This site on the DUF3572 domain-containing protein from Devosia poses a problem of mixed chemistry. Its helices expose methionine, leucine, alanine and aromatic side chains among acidic and basic ones, so a binder has to cover nonpolar surface while accommodating the charges beside it.

Target sequence: MPKTLELTSRSLGDLCLHQLAENPAQLAEFMTMTGYSPDALRRAAGGDGLDRGLIDYFAANEALLLTLCANNSFKPDDFMRVWARLNPAG

The binder is a 116-residue nanobody, starting from: QLQLVESGGGLVQAGGSLRLSCTASGSTPVMGWFRQGPGKEREFVAVIILATGFIYYVDSVKGRFTISRDNAKNTLYLQMNSLKSEDTAVYYCAARPNVFDRDWYWGKGTRVTVSS

In silico complex, binder last:
């Protein structure tokens, strides 16, 4: 249900990782920029730490974020709402 | 050391407007505004990701507040229109020197009081 597709950090992290997995050059760059090895990435999949890292990475990369939005039928505002929840005052 | 200096706070009547400014001592990829009302926790108001231009506002200020920037001056603005008593708070500029940094750097805050 598009209206009830609630983007959470968990679901958004999964979508981000899936996009990278389908695009090997993008995945390789992510691992280089964040320091994840393939093994560390596999172990971190589904976890809060990786979800946050993926969401931060996509927030800083316009082409990735816009592609994610187009492929999954949500708006940049929807993405940024999740980002804001993960970046509270403290 | 990244430093943030806010200004523009003051006393304003409900329905009025104020413009807050925040000058950063250096360039930073993420800047935003938080606020803390009396007896409340500090809450998110607005953020901009400078590299992409993406902006997010908390729902309670959408349509009334506008975030903008002057890159030449490393200055972030918050235009606050149609102010309500609920907007009374200390407003804090916040920034991140790296998009992956999980800690906010904070200014000292500027007080906004909205009177009825």
């Amino acid at each position: 249900m598009p209206k009830t597709l609630e983007l959470t950090s968990r679901s958004l992290g999964d979508l981000c990782l899936h996009q990278l997995a389908e695009n090997p050059a993008q995945l390789a760059e992510f691992m280089t920029m964040t320091g994840y090895s393939p093994d560390a990435l596999r172990r971190a999949a589904g976890g809060d730490g990786l979800d946050r890292g993926l969401i931060d990475y996509f927030a800083a990369n316009e082409a990735l974020l816009l592609t994610l939005c187009a492929n999954n039928s949500f708006k940049p505002d929807d993405f940024m709402r999740v980002w804001a929840r993960l970046n509270p005052a403290g | 050391q990244l430093q943030l200096v806010e200004s523009g706070g003051g006393l304003v009547q409900a329905g009025g407007s104020l413009r807050l400014s925040c000058t950063a001592s250096g360039s930073t990829p993420v800047m935003g505004w938080f606020r803390q009302g009396p007896g409340k926790e500090r809450e998110f108001v607005a953020v901009i990701i400078l590299a992409t231009g993406f902006i997010y506002y908390v729902d309670s200020v959408k349509g009334r507040f506008t975030i903008s920037r002057d890159n030449a001056k490393n200055t972030l603005y918050l235009q606050m229109n149609s102010l309500k008593s609920e907007d009374t708070a200390v407003y804090y500029c916040a920034a991140r020197p790296n998009v992956f940094d999980r800690d906010w750097y904070w200014g000292k805050g500027t007080r906004v009081t909205v009177s009825s």

Numbering is sequential along each chain and follows no antibody scheme. Every structure and outcome here is computed, and none rests on a binding measurement.

## Variant 1: Phe100 to Val

Phe100, in the binder's CDR3 loop, lies against target Thr34, Asp56 and Tyr57. With Val there, the variant scores below the starting design, which remains the current lead. No reliable pose emerges, but Val is probably too short to cover the same surface.

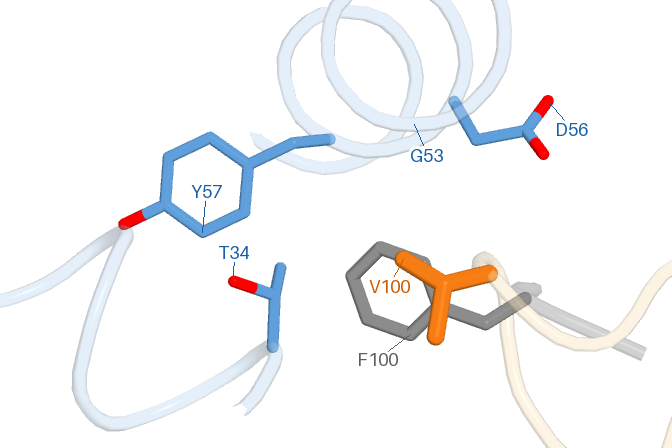
Binder Phe100 (gray) to Val (orange), with target Thr34, Gly53, Asp56 and Tyr57 in blue. Only one of the repeated predictions is pictured each time, with dashes for its possible hydrogen bonds; the discussion ignores those that don't recur across predictions.

## Variant 2: Tyr56 to Met

Just past CDR2, binder Tyr56 rests on Met80, Arg81 and Ala84 of a target helix. The Met variant is predicted to bind worse. Its placement is uncertain; a flexible chain may be a poor substitute for a flat ring.

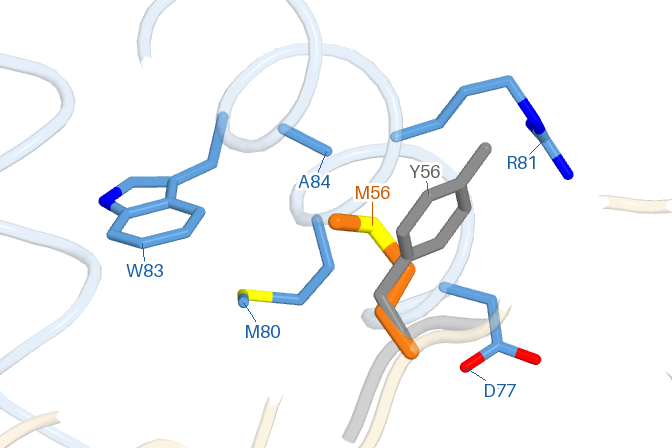
Tyr56 to Met, overlaid on the lead's pose beside target Met80, Arg81 and Ala84.

## Variant 3: Phe54 to Lys

Phe54 of CDR2 sits among target Glu62, Leu65, Leu66, Pro76 and Met80. Lys brings a predicted loss and no dependable pose. Burying a charge in this mostly nonpolar pocket likely costs more than pairing with Glu62 could repay.

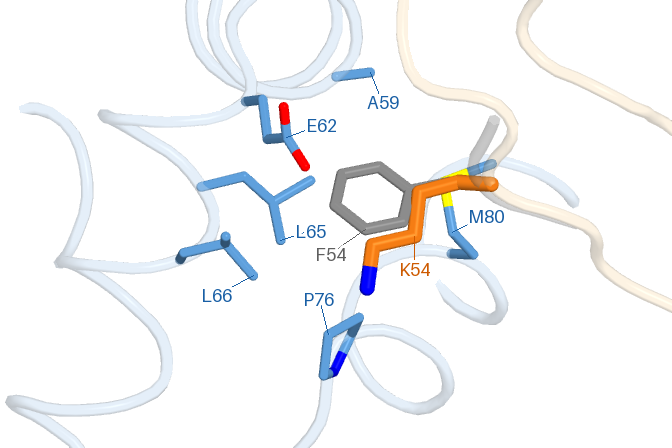
Phe54 to Lys, overlaid on the lead's pose among target Glu62, Leu65, Leu66, Pro76 and Met80.

## Variant 4: Val99 to Ile

Val99 in CDR3 touches target Ala60. With Ile, the modelled interface improves, and this variant becomes the current lead. Ile lies against target Asp56 instead, suggesting that the extra carbon extends its reach along the helix while preserving a branched, nonpolar shape.

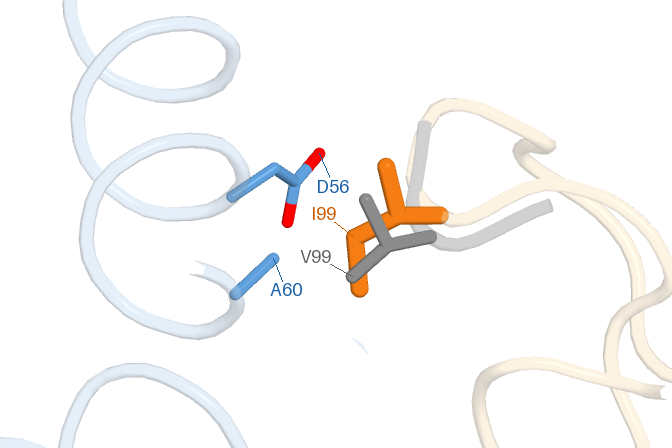
Val99 to Ile, near target Asp56 and Ala60.

## Variant 5: Ile49 to Phe

Binder Ile49, in CDR2, contacts target Met80 and Trp83. Phe scores far below the current lead. The complex cannot be placed with confidence, so contacts offer no explanation.

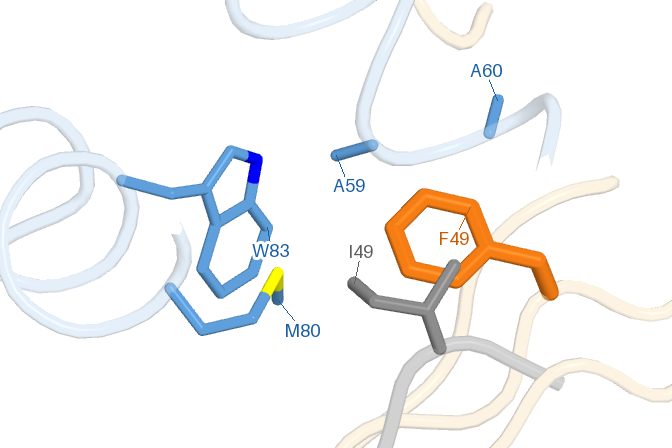
Ile49 to Phe, with target Ala59, Ala60, Met80 and Trp83.

## Variant 6: Ile99 to Phe

The lead's Ile99 leans on target Asp56. Mutation to Phe gives a predicted loss, although the ring reaches both Asp56 and Ala60 on the target. The contacts do not account for this; perhaps the ring fits the loop less comfortably.

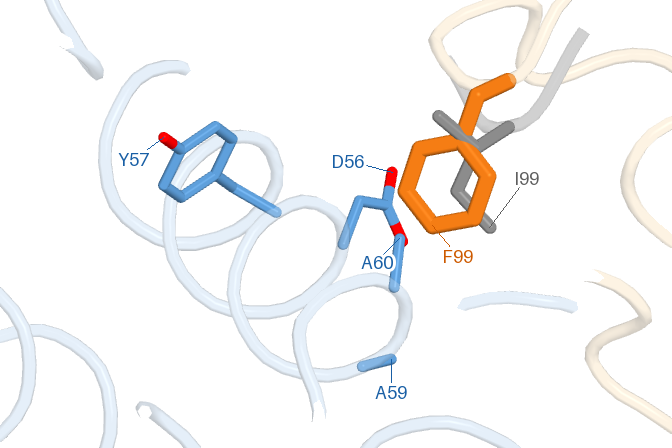
Ile99 to Phe, beside target Asp56, Tyr57 and Ala60.

## Variant 7: Ile49 to Arg

Arg replaces the binder Ile that meets target Met80 and Trp83. The modelled interface deteriorates sharply, leaving no trustworthy pose. A charged group probably finds little compensation for shedding water between these nonpolar side chains.

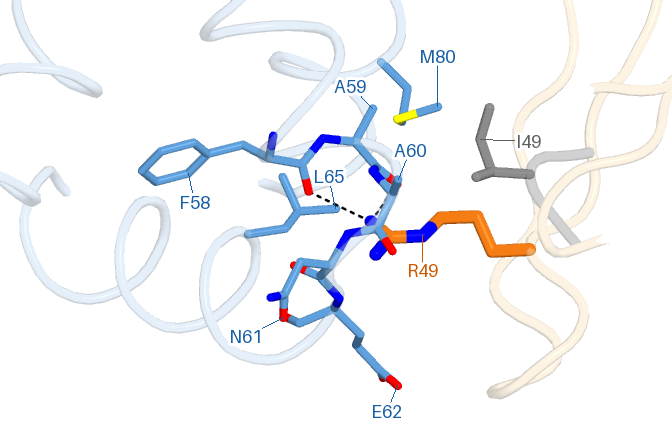
Ile49 to Arg, near target Ala59, Ala60, Glu62 and Met80.

## Variant 8: Tyr56 to Arg

Binder Tyr56 gives up its ring over target Met80, Arg81 and Ala84 for Arg. This variant is predicted to bind much worse. Its geometry is unresolved, though lost ring packing and repulsion from Arg81 are both plausible causes.

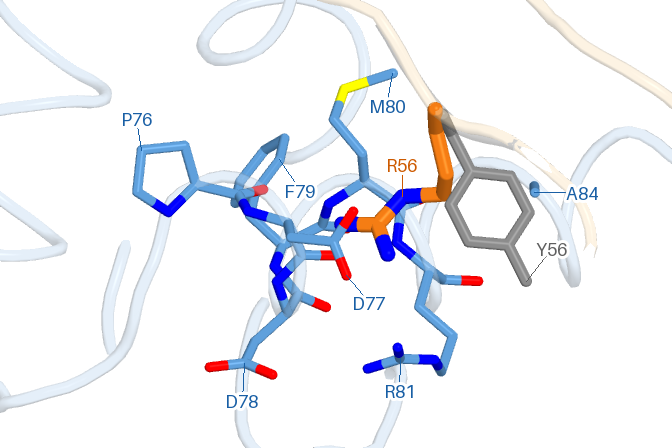
Tyr56 to Arg, superposed on the lead's pose with target Asp77, Met80, Arg81 and Ala84.

## Variant 9: Arg102 to Tyr

Arg102 in CDR3 lies against target Arg52, placing like charges close together. Tyr produces a large predicted loss, with no settled pose. The Arg52 contact alone does not explain this, but the binder's positive charge may be useful near target Asp56.

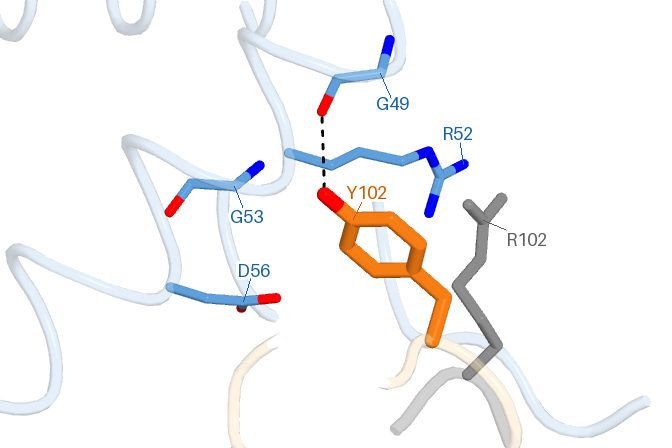
Arg102 to Tyr, with target Arg52, Gly53 and Asp56.

## Variant 10: Val47 to Lys

Val47, on the strand leading into CDR2, touches target Trp83. The Lys variant scores far below the lead and has no reliable placement. A long, charged side chain is probably hard to house against the indole ring.

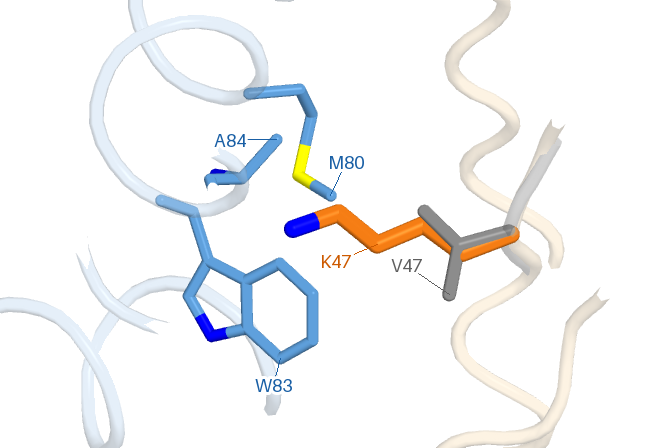
Val47 to Lys, overlaid on the lead's pose near target Met80, Trp83 and Ala84.

## Variant 11: Ile99 to Thr

Thr takes the place of binder Ile99, next to target Asp56. The predicted loss is large, and the pose is uncertain. Since Thr is also branched and resembles the original Val in size, its polar hydroxyl may add to the cost of shortening the side chain.

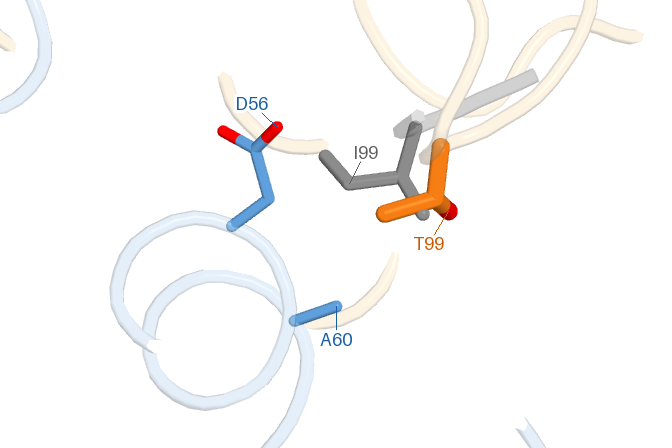
Ile99 to Thr, beside target Asp56 and Ala60.

## Variant 12: Arg96 to Lys

Near the start of CDR3, Arg96 touches target Asn87 and hydrogen-bonds to it. Lys is predicted to bind far better and joins Ile99 in the current lead. It keeps both interactions with Asn87 and also meets target Trp83. Its slimmer end may fit this space more easily than a broad guanidinium group, while carrying the same charge.

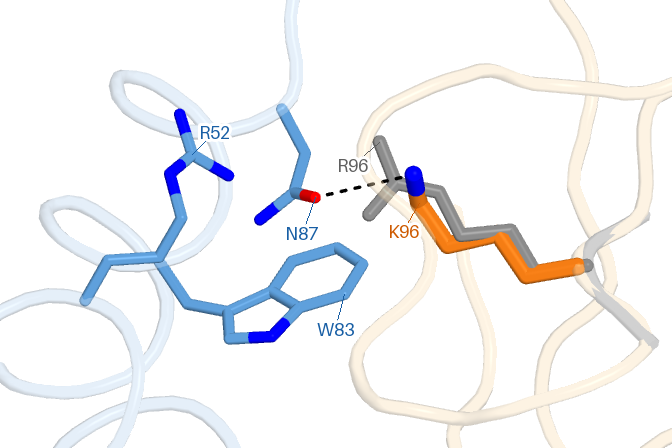
Arg96 to Lys, with target Arg52, Trp83 and Asn87.

## Variant 13: Tyr56 to Asn

Binder Tyr56, still spanning target Met80, Arg81 and Ala84, becomes Asn. The modelled interface deteriorates greatly, and no clear pose is found. A short, polar amide likely cannot cover this stretch of helix.

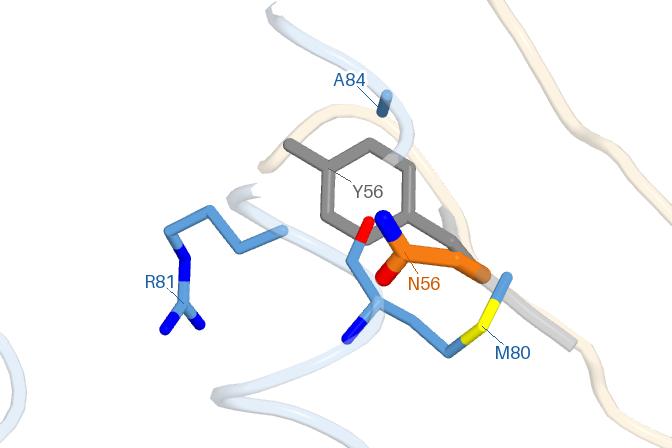
Tyr56 to Asn, superposed on the lead's pose by target Met80, Arg81 and Ala84.

## Variant 14: Thr52 to Ser

Thr52 in CDR2 hydrogen-bonds to the backbone of target Ala59 and touches Ala60, Asn61 and Glu62. Ser scores above the lead and is carried forward with Lys96 and Ile99. The hydrogen bond survives, while the Asn61 contact goes. Elsewhere, binder Ile49 gains target Ala59 and Ala60, and binder Ile99 leaves Asp56. Removing a methyl group may let CDR2 settle closer to the helix.

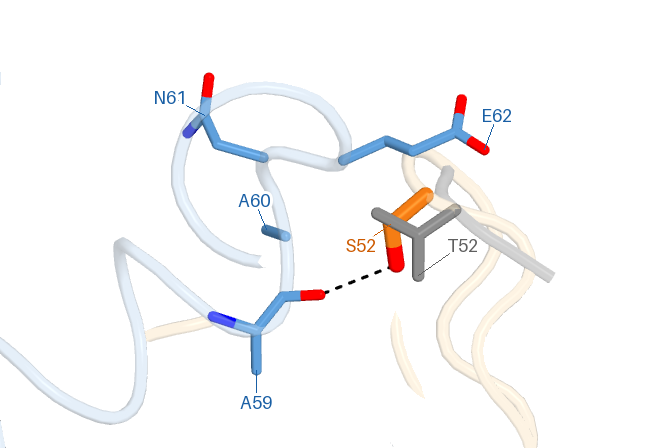
Thr52 to Ser, alongside target Ala59, Ala60, Asn61 and Glu62.

## Variant 15: Trp104 to Met

Late in CDR3, Trp104 lies on target Trp83 and Asn87 and hydrogen-bonds to the backbone of Asn87 and Pro88. Met brings a large predicted loss, without a credible pose. It lacks both the broad ring and the indole NH, either of which could matter here.

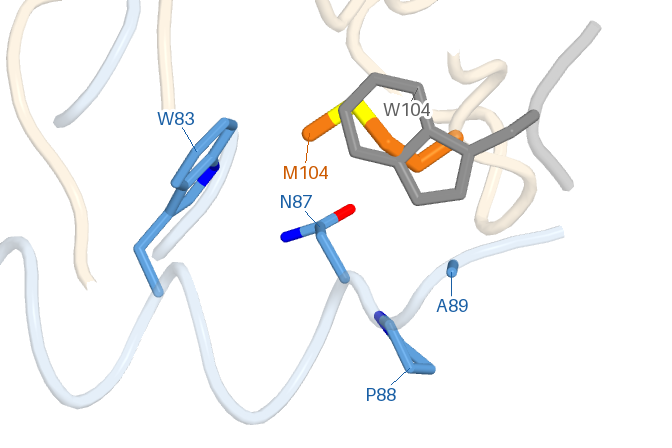
Trp104 to Met, with target Trp83, Asn87, Pro88 and Ala89.

## Variant 16: Phe100 to Val

In the current lead, Phe100 covers target Thr34, Gly53, Asp56 and Tyr57. Val is predicted to bind worse here too, and only grazes Asp56. Binder Ile99 regains Asp56, while binder Ile49 loses Ala60. The vacated patch supports the idea that this position needs a ring's reach.

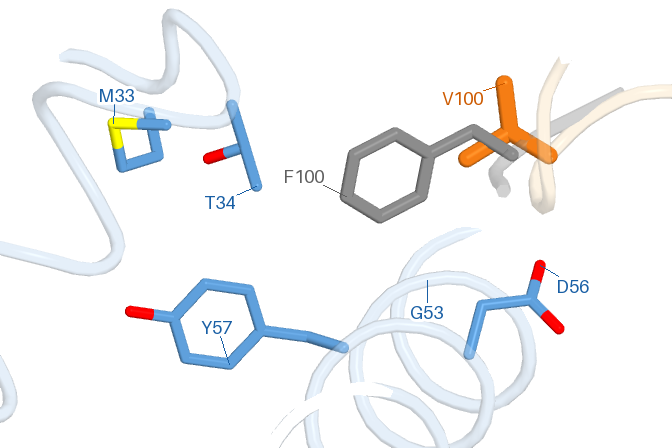
Phe100 to Val, near target Thr34, Gly53, Asp56 and Tyr57.

## Variant 17: Ile99 to Arg

Binder Ile99 now rests on target Ala60. With Arg, the modelled interface deteriorates. Arg retains that contact and binder Ala51 also reaches Ala60, so the contacts leave the loss unexplained. Partial burial of the charge is one possibility.

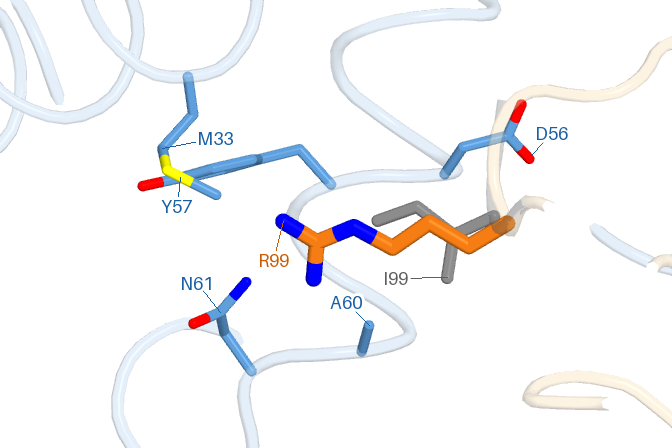
Ile99 to Arg, with target Asp56, Tyr57, Ala60 and Asn61.

## Variant 18: Ile49 to Phe

The lead's Ile49 now touches target Ala59, Ala60, Met80 and Trp83. Phe scores about level, and Ile stays. The ring keeps the same partners and binder Ile99 gains target Tyr57, but binder Val30 loses Trp83, and binder Ser52 loses its Ala59 hydrogen bond and Ala60 contact. The contrast with variant 5 suggests that tolerance for bulk depends on Lys96, Ser52 or both.

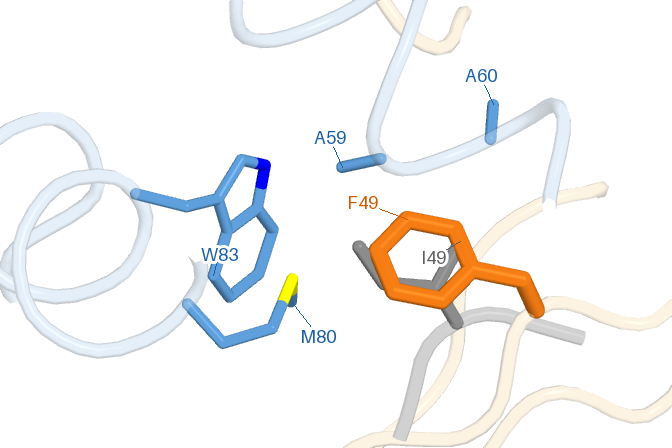
Ile49 to Phe, among target Ala59, Ala60, Met80 and Trp83.

## Variant 19: Tyr56 to Val

Binder Tyr56 extends across target Asp77, Met80, Arg81 and Ala84. The Val variant scores far below the lead. It holds Met80 and Ala84 but misses Asp77 and Arg81, which suggests that nonpolar character without length is insufficient.

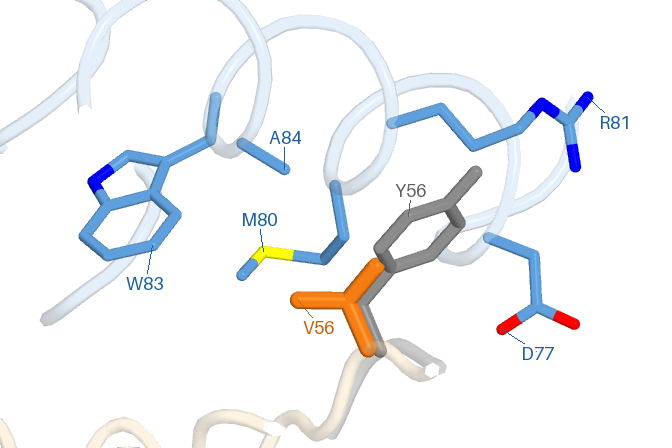
Tyr56 to Val, beside target Asp77, Met80, Arg81 and Ala84.

## What the predictions favor

The best design is variant 14, combining Thr52 to Ser, Arg96 to Lys and Val99 to Ile. It is predicted to bind far better than the start.

Its sequence: QLQLVESGGGLVQAGGSLRLSCTASGSTPVMGWFRQGPGKEREFVAVIILASGFIYYVDSVKGRFTISRDNAKNTLYLQMNSLKSEDTAVYYCAAKPNIFDRDWYWGKGTRVTVSS

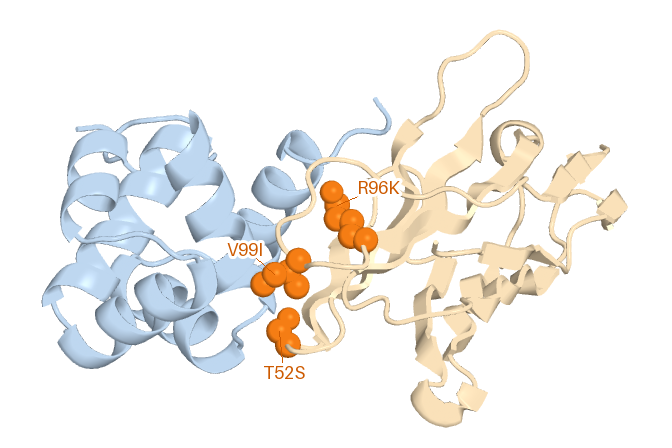
The final complex, with the target pale blue, the binder pale orange, and binder Ser52, Lys96 and Ile99 as orange spheres.

The predictions favor a binder that spreads aromatic side chains across this target. Phe54 fills the pocket around target Leu65, Leu66 and Met80, and Tyr56 follows the helix from Asp77 to Ala84. Phe100 covers target Thr34 and Tyr57, while Trp104 bridges target Trp83 and the loop after it. Between them, the models prefer nonpolar residues: Val47 and Ile49 against target Trp83, and Ile99 by target Ala60.

At the hydrogen-bonding positions, slimmer side chains that keep the bond score best. Lys96, facing target Asn87, gives the largest predicted gain, and Ser52 at the Ala59 backbone adds another. Arg102 is favored over Tyr despite nearby target Arg52, and in the final model it forms a salt bridge with target Asp56.

The predictions disfavor replacing those aromatic rings, putting positive charge at binder positions 47, 49, 54, 56 or 99, and using Thr or Phe at 99. Phe at 49 is at best neutral, and its effect depends on the surrounding sequence.